A binder for the TnpV protein has to suit a chemically mixed site. Its helices expose leucines, isoleucines and a valine among glutamates and arginines, so the problem is to cover greasy side chains while leaving the neighbouring charges with partners or water.

The target sequence is: MNEELMNTPVDRWGVAWQRFMETNYPEEIPLLKESGRWEVIPRLIDREAWQMWELLRKQYAEKNPRPRTFVEIAAWEKTRSLVVEHEVMEQIVLQCRG

The starting binder, a nanobody numbered sequentially along its chain, is: QVQLQESGGGSVQAGGSLRLSCVASGSDFSELFLDWYRQAPGKQRELVAGIDLTGRTNYGDFVKGRFTISRDNAKNTVYLQMDSLKPEDTAVYYCAALPVTRAVGYRLYWGHGTQVTVSS

The predicted pose of the binder on its target:
């Protein structure tokens, strides 16, 4: 049942997937819209992407110790966010076809 | 990779019936949205029927209660029962699957299609 899933607005990961589809596979979009899948899939992606985001942030901190100074902490946080965002985008959102 | 194999197409007189089958492999069948589309010569491909993971169905407006989609997860098979067929239903019918896990990819997988021909 899709009711619970559809109560949540599409978030940035699902939007990114929709933009990816518009660029790379635009001919599929009318078919997905007709079947109702265009609204369901981005919400499934959001759920999976946020779960991976949390996991990868923890793994990054385990492998890359937090530094001591305010300046180094700020740079470290920025780097963690960029690395984790890139990985989530690559593994879940931007699913290129061979 | 999801692989889809349709069967059951053929020629039938107007008012007749056909049952199309599509066997899926290469992924967990229970995690597939399954659809039937059709394409007549010179026309765009259009939705005939869809069925979700919970068995909820939807149909193209032209179906008007004449067709029924169903799924049998034990046999990895989706069906399209087509009754009261009209010459306007003549088309190639395609099975389509949409996985809901990233392991297989969030994209439509297509069968090769099966021809349905309805004569007056």
């Amino acid at each position: 049942m899709n009711e619970e899933l559809m109560n949540t607005p599409v978030d940035r990961w699902g939007v990114a997937w929709q933009r990816f589809m518009e660029t790379n596979y635009p001919e599929e979009i009318p078919l997905l819209k007709e079947s109702g899948r265009w609204e369901v899939i981005p919400r499934l992606i959001d759920r999976e992407a946020w779960q991976m985001w949390e996991l990868l942030r923890k793994q990054y901190a385990e492998k890359n110790p937090r530094p001591r100074t305010f300046v180094e902490i700020a740079a470290w946080e920025k780097t963690r966010s960029l690395v984790v965002e890139h990985e989530v985008m690559e593994q879940i959102v931007l699913q290129c076809r061979g | 990779q999801v692989q889809l194999q349709e069967s059951g197409g053929g020629s039938v007189q107007a008012g007749g019936s056909l049952r199309l089958s599509c066997v899926a492999s290469g992924s967990d069948f229970s995690e597939l949205f399954l659809d039937w589309y059709r394409q007549a010569p010179g026309k765009q491909r259009e939705l005939v029927a869809g069925i979700d993971l919970t068995g909820r169905t939807n149909y193209g407006d032209f179906v008007k209660g004449r067709f029924t989609i169903s799924r049998d997860n034990a046999k990895n098979t989706v069906y399209l029962q087509m009754d009261s067929l009209k010459p306007e239903d003549t088309a190639v019918y395609y099975c389509a699957a949409l996985p809901v896990t990233r392991a297989v990819g969030y994209r439509l997988y297509w069968g090769h299609g099966t021809q349905v021909t309805v004569s007056s």

Every structure and binding outcome here comes from a prediction model, and none has been measured. Each mutant is built on the running best, initially the starting binder, and compared with it. All edits are to the binder.

I'm tempted to drop Asp35 to Tyr with Leu108 to Ile from the panel. Would that mean missing a better binder? No, drop it; predicted binding declines sharply. Asp35 in CDR1 forms a salt bridge with the target's Arg37, and Leu108 in CDR3 rests against the target's Leu32. The mutant cannot be placed reliably, so its contacts are unknown. Losing the charge pair is a plausible cause, though isoleucine's different branching could also matter.

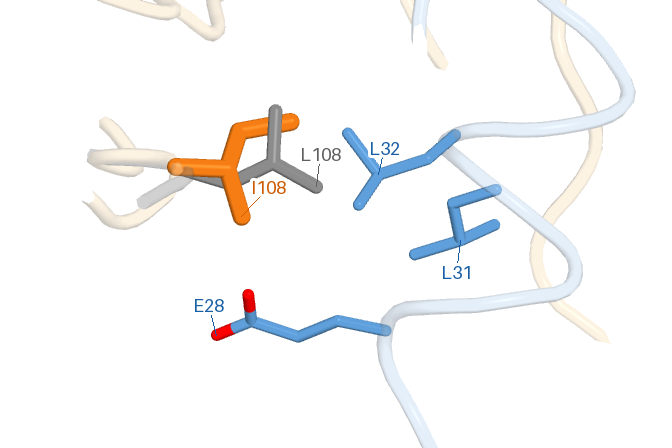
Leu108 to Ile, overlaid on the earlier pose near Glu28, Leu31 and Leu32, with the old side chain gray, the new one orange and target residues blue. Throughout, dashed lines are the polar contacts of just the one model drawn; the discussion ignores those that don't recur across predictions.

Will the target be bound less tightly after Gly50 to Trp with Asn58 to Tyr? Yes, much less tightly, the model predicts. In CDR2, Gly50 only grazes the target's Arg37, and Asn58 its Glu34 and Ser35. No dependable complex emerges, perhaps because this edge lacks room for the added rings.

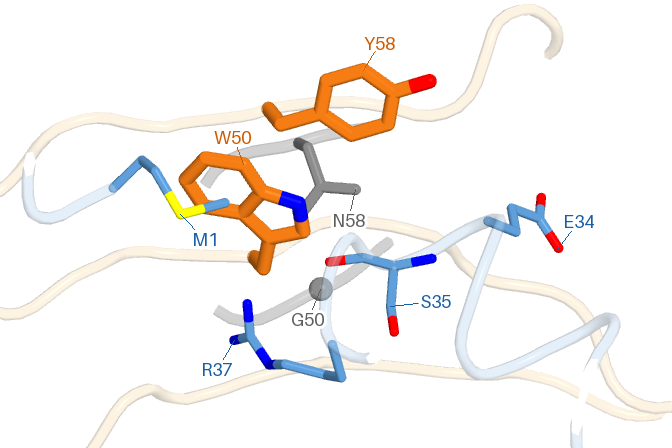
Gly50 to Trp and Asn58 to Tyr beside the target's Glu34, Ser35 and Arg37.

Would the binder bind better or worse after Val100 to Thr with Leu108 to Trp? Far worse, by prediction. In CDR3, Val100 lies against the target's Leu44, and Leu108 against its Leu32. The mutant's placement is uncertain. Threonine keeps valine's shape, so tryptophan's bulky double ring is the likelier culprit.

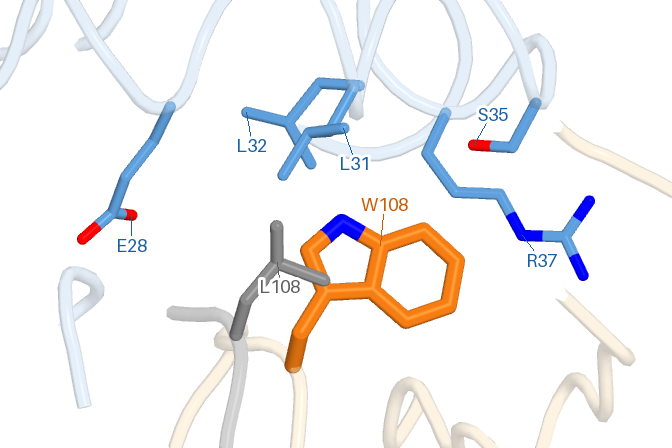
Leu108 to Trp near the target's Leu31, Leu32 and Arg37.

I need a binder at least as good as the running best. Does Arg56 to Ile with Leu108 to Asn clear that bar? No, it is predicted to fall far short. Arg56 in CDR2 merely brushes the target's Met1 and Asn2. No trustworthy pose is found, possibly because a polar amide at 108 makes a poor neighbour for the target's Leu32.

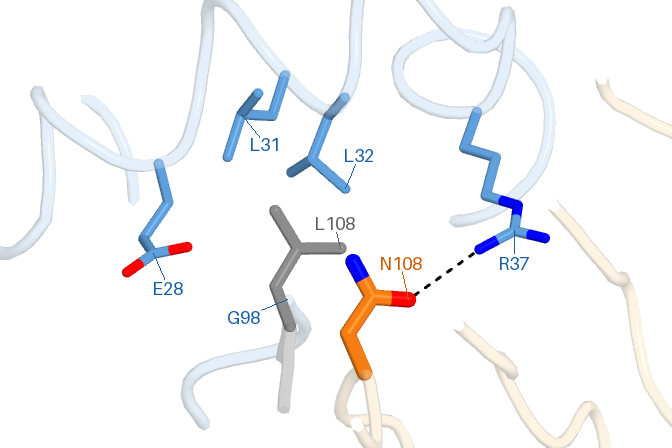
Leu108 to Asn near the target's Glu28, Leu31 and Leu32.

Is Asp52 to Asn with Arg107 to Tyr beneficial, detrimental or neutral? Strongly detrimental, as modelled. Asp52 in CDR2 skims the target's Asn2, while Arg107 in CDR3 lies against its Arg97 despite their like charges. Relieving that repulsion might seem helpful, yet the mutant has no reliable pose, and the old contacts do not explain why.

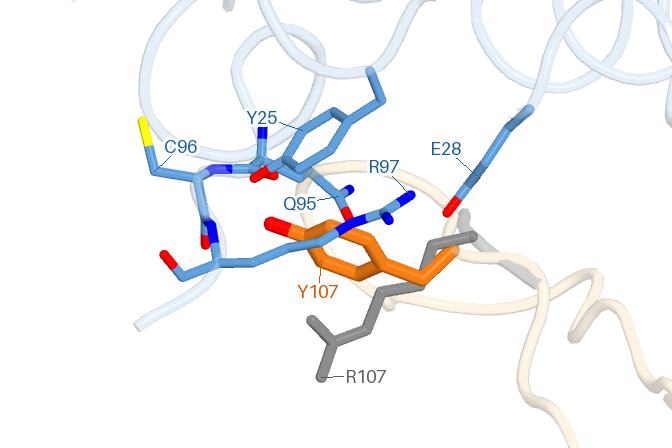
Arg107 to Tyr, overlaid on the earlier pose near the target's Gln95 and Arg97.

Would dropping Phe33 to Trp with Leu108 to Tyr mean missing a better binder? No, it is predicted to bind about the same. In CDR1, Trp33 keeps phenylalanine's contacts with the target's Arg37 and Val40 and extends to Ile41 and Leu44. Tyr108 covers the target's Leu31 as well as Leu32, hydrogen bonding to the Leu31 backbone and to Ser35. However, the binder's Leu47 leaves Ser35 and its Val100 leaves Leu44, so gains and losses may cancel. The starting binder remains the running best.

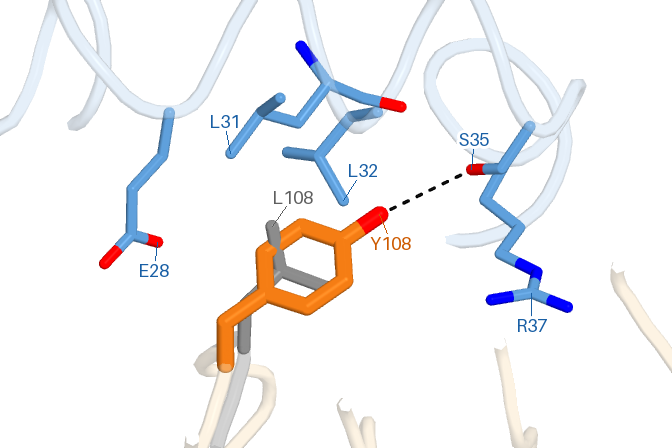
Leu108 to Tyr beside the target's Leu31, Leu32 and Ser35.

Will the target be held less tightly after Asp35 to Thr with Leu98 to Val? Yes, the predicted hold is far weaker. Leu98 in CDR3 nestles against the target's Arg37 and Ile41, and Asp35 neutralises that same arginine. The model cannot settle on a complex. Shortening one residue and uncharging the other probably undermines this patch.

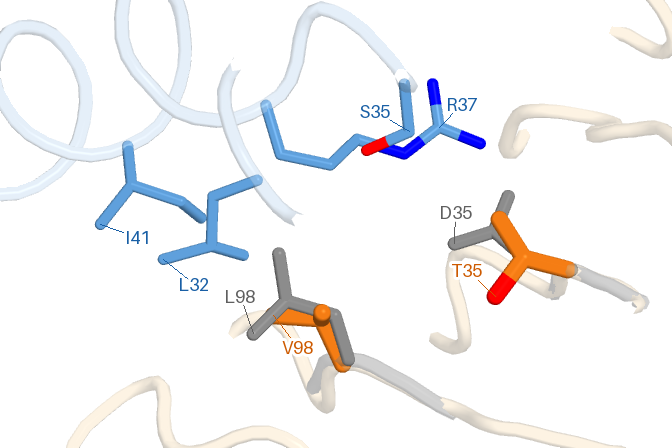
Leu98 to Val and Asp35 to Thr, overlaid on the earlier pose near the target's Arg37 and Ile41.

Would binding be better or worse after Asp35 to Arg with Leu98 to Gln? Much worse, the computation suggests. Again no credible pose results. A positive charge would now face the target's Arg37 and a polar amide its Ile41, and either mismatch could be responsible.

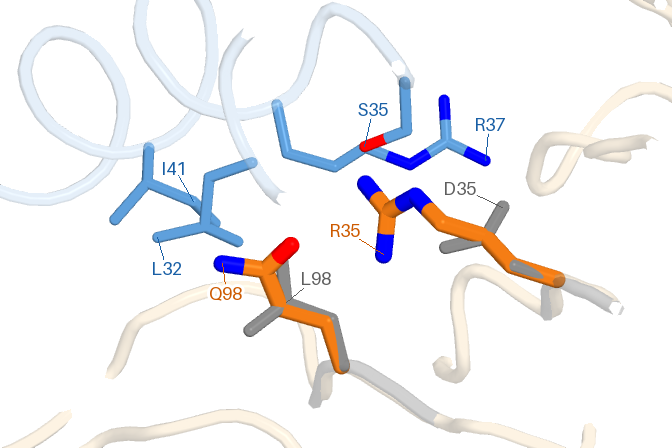
Leu98 to Gln and Asp35 to Arg, overlaid on the earlier pose near the target's Arg37 and Ile41.

Does Asn58 to Lys with Leu108 to Phe at least match the running best? Yes, and it is predicted to surpass it. Lys58 turns a glancing contact into a hydrogen bond with the backbone of the target's Glu34. Phe108 spreads across the target's Glu28, Leu31 and Leu32, where leucine reached only Leu32, so a flat hydrophobic ring seems to suit this surface. The binder's Phe33 also gains Ile41 and Leu44, and its Arg56 forms a salt bridge with Glu3. Credit cannot be divided between the edits, and both carry forward.

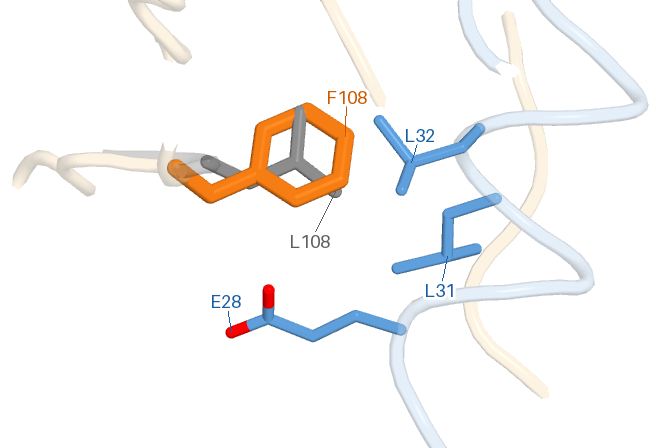
Leu108 to Phe beside the target's Glu28, Leu31 and Leu32.

Which label fits Asp52 to Leu with Leu98 to Glu: beneficial, detrimental or neutral? Detrimental, by a wide predicted margin. In the running best, Asp52 hydrogen bonds to the target's Asn2, and Leu98 touches its Leu32, Ile41 and Arg37. The mutant has no dependable placement. Leucine cannot make that hydrogen bond, and glutamate probably pays for burying its charge, even near an arginine.

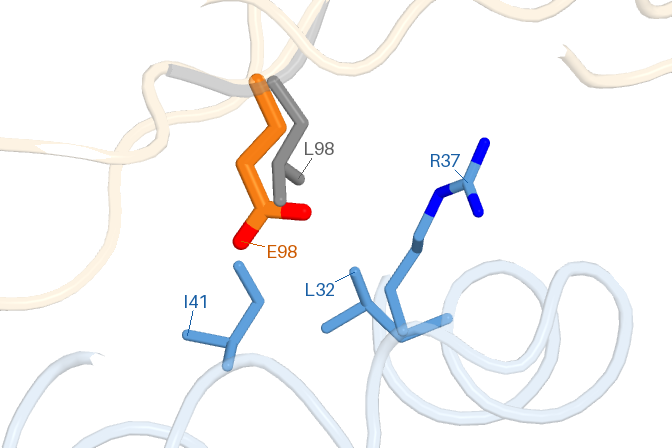
Leu98 to Glu, overlaid on the earlier pose near the target's Leu32, Arg37 and Ile41.

If I drop Val100 to Thr with Ala103 to Arg, do I miss a better binder? Yes, keep it; predicted binding improves. Thr100 touches the target's Leu44 as valine did, position 103 in CDR3 has no lasting target contact either way, and the binder's Arg56 loses its salt bridge. These contacts do not explain the gain. Both edits join the running best, and threonine's acceptance adds to the suspicion on Trp108 earlier.

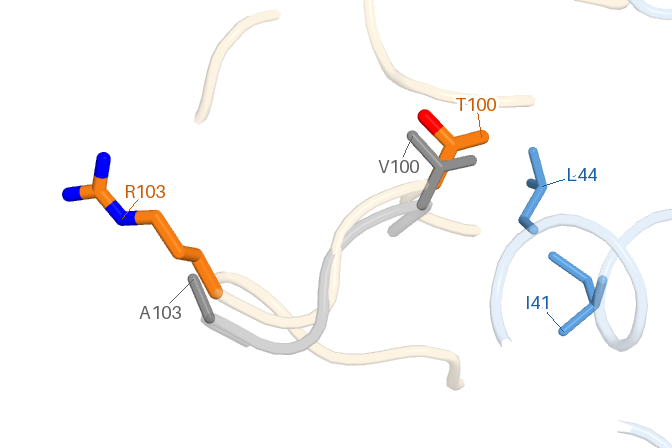
Val100 to Thr and Ala103 to Arg, with the target's Ile41 and Leu44.

Will the target be bound less tightly after Leu98 to Arg with Phe108 to Tyr? Yes, far less tightly in the prediction. No reliable pose survives. Tyr108 was tolerated in an earlier mutant, which points to Arg98: it would bring charge against the target's Leu32 and Ile41 and repel its Arg37.

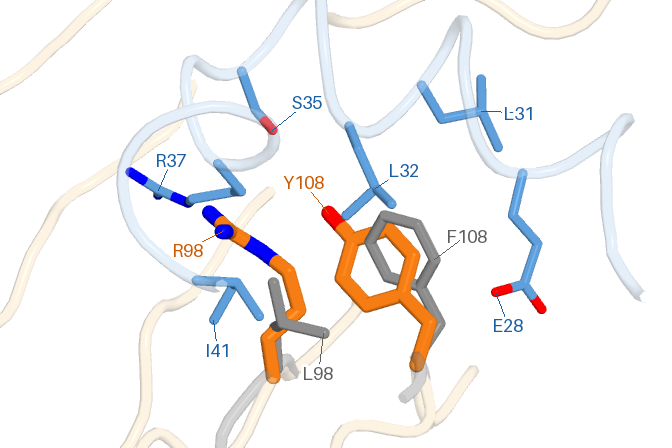
Leu98 to Arg and Phe108 to Tyr, overlaid on the earlier pose near the target's Leu31, Leu32, Arg37 and Ile41.

Would the binder do better or worse with Pro99 to Ile and Gly105 to Thr? Far worse, according to the model. Thr105 makes fuller contact with the target's Gln95, but Ile99 gives up proline's faint touch on Ile41. The binder's Phe33 loses Ile41, Thr100 loses Leu44, and Arg102 loses its backbone hydrogen bond to Glu48. Proline and glycine have unusual backbone preferences, so replacing them may reshape CDR3.

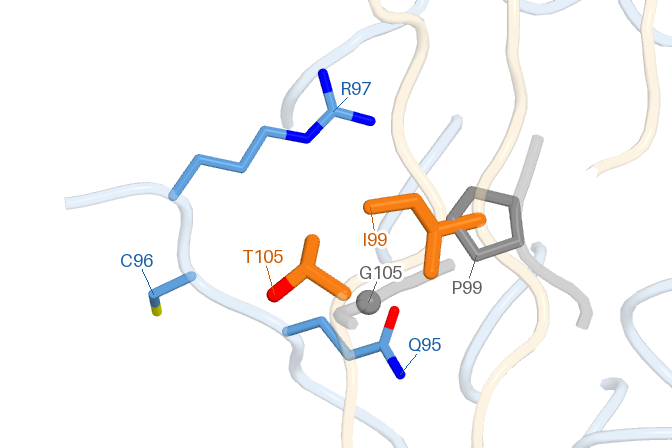
Gly105 to Thr and Pro99 to Ile, with the target's Gln95, Cys96 and Arg97.

Does Thr101 to Lys with Tyr106 to Val clear the bar set by the running best? No, its predicted binding falls well short. In CDR3, Tyr106 covers the target's Ile41 and Ile45, hydrogen bonds to Glu48 and, through its own backbone, to Gln95. Valine only grazes this patch and loses those bonds, while Lys101, like threonine, hardly reaches Glu48. The binder's Arg56 regains Glu3 and its Arg107 escapes the charge of Arg97, but apparently neither makes up for the tyrosine.

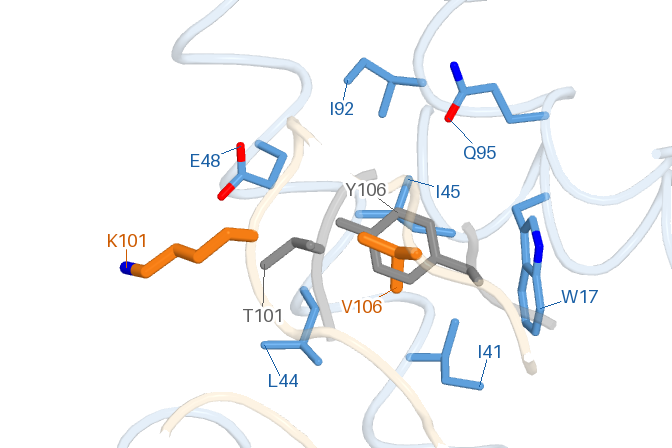
Tyr106 to Val and Thr101 to Lys near the target's Ile41, Ile45, Glu48 and Gln95.

Should Phe33 to Ile with Ile51 to Asp be called beneficial, detrimental or neutral? Detrimental, in the prediction. Phe33 covers the target's Arg37, Val40 and Ile41, whereas isoleucine just brushes Arg37. In CDR2, Asp51 gains a backbone hydrogen bond to Arg37, and Leu53 meets Arg37 and Val40. Yet the binder's Tyr37 and Arg102 lose hydrogen bonds and Thr100 leaves Leu44, suggesting that the interface shifts, perhaps for want of the ring.

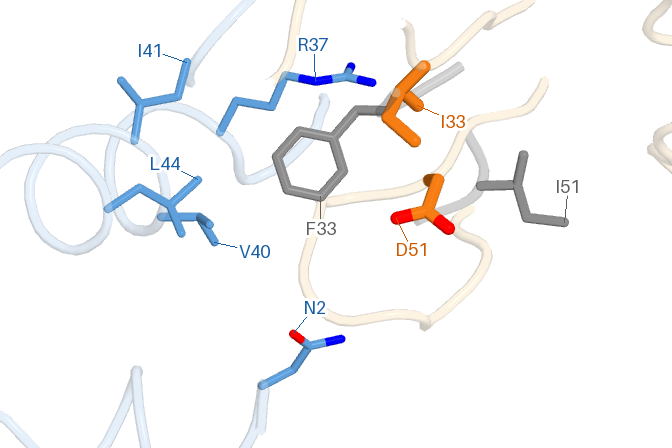
Phe33 to Ile and Ile51 to Asp near the target's Arg37, Val40 and Ile41.

Would leaving out Arg56 to Lys with Arg102 to Tyr mean missing a better binder? Yes, keep it; it is predicted to bind better. Lys56 lightly touches the target's Met1, where arginine had no persistent contact. Tyr102 retains arginine's contacts with the target's Glu48, Met52 and Ile92 and its backbone hydrogen bond to Glu48, adding another to Gln95. The binder's Thr101 now hydrogen bonds to Glu48 too. A ring may suit the methionine and isoleucine better, though neither edit is tested alone. Both carry forward.

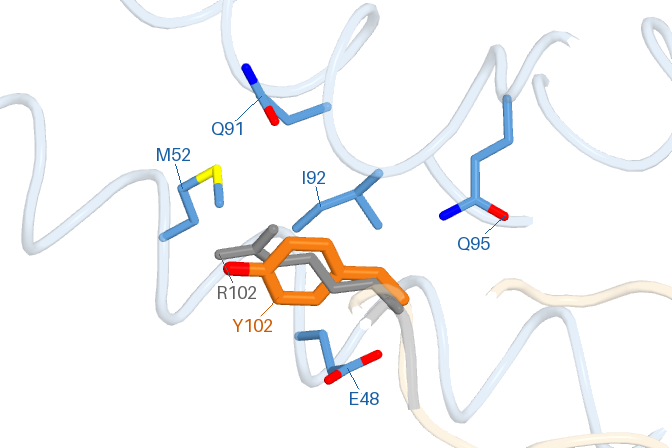
Arg102 to Tyr among the target's Glu48, Met52, Ile92 and Gln95.

This mutant is the overall best, with a confidently modelled interface and far better predicted binding than the start. It carries Lys56, Lys58, Thr100, Tyr102, Arg103 and Phe108.

Its sequence is: QVQLQESGGGSVQAGGSLRLSCVASGSDFSELFLDWYRQAPGKQRELVAGIDLTGKTKYGDFVKGRFTISRDNAKNTVYLQMDSLKPEDTAVYYCAALPTTYRVGYRFYWGHGTQVTVSS

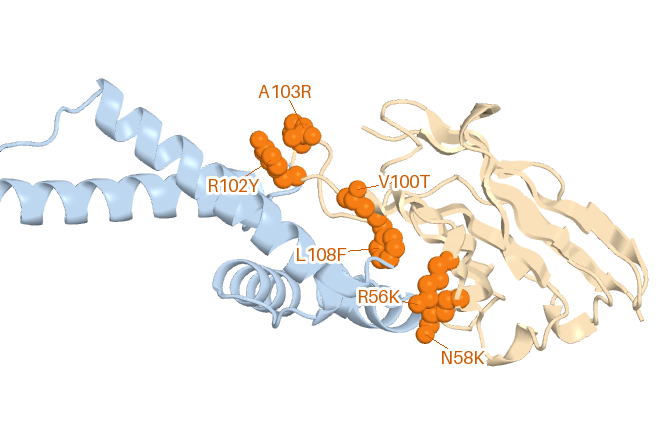
The whole final complex, with the target pale blue, the binder pale orange and side chains that differ from the start as orange spheres.

The predictions favor hydrophobic cover with well-placed polar partners, although the paired edits leave each position's share uncertain. Around the target's Arg37 and Ile41, they favor the binder's Asp35 for the salt bridge, Leu98 for close nonpolar contact and an aromatic ring at 33. The target's Leu31 and Leu32 suit a single ring at binder position 108, preferably phenylalanine, with framework Tyr37 and Trp110 alongside. Near the target's Ile45, Glu48 and Ile92, the binder's Tyr106 and Tyr102 combine broad contact with hydrogen bonds. At the edge, the best design has Lys58 and Leu47 by the target's Ser35, and Asp52 bonded to its Met1 backbone.

The predictions argue against giving up the acid at binder position 35, shortening 98 or making it polar, and shrinking the rings at 33 or 106. They also discourage tryptophan or asparagine at 108, adding rings at 50 and 58 together, and replacing both Pro99 and Gly105.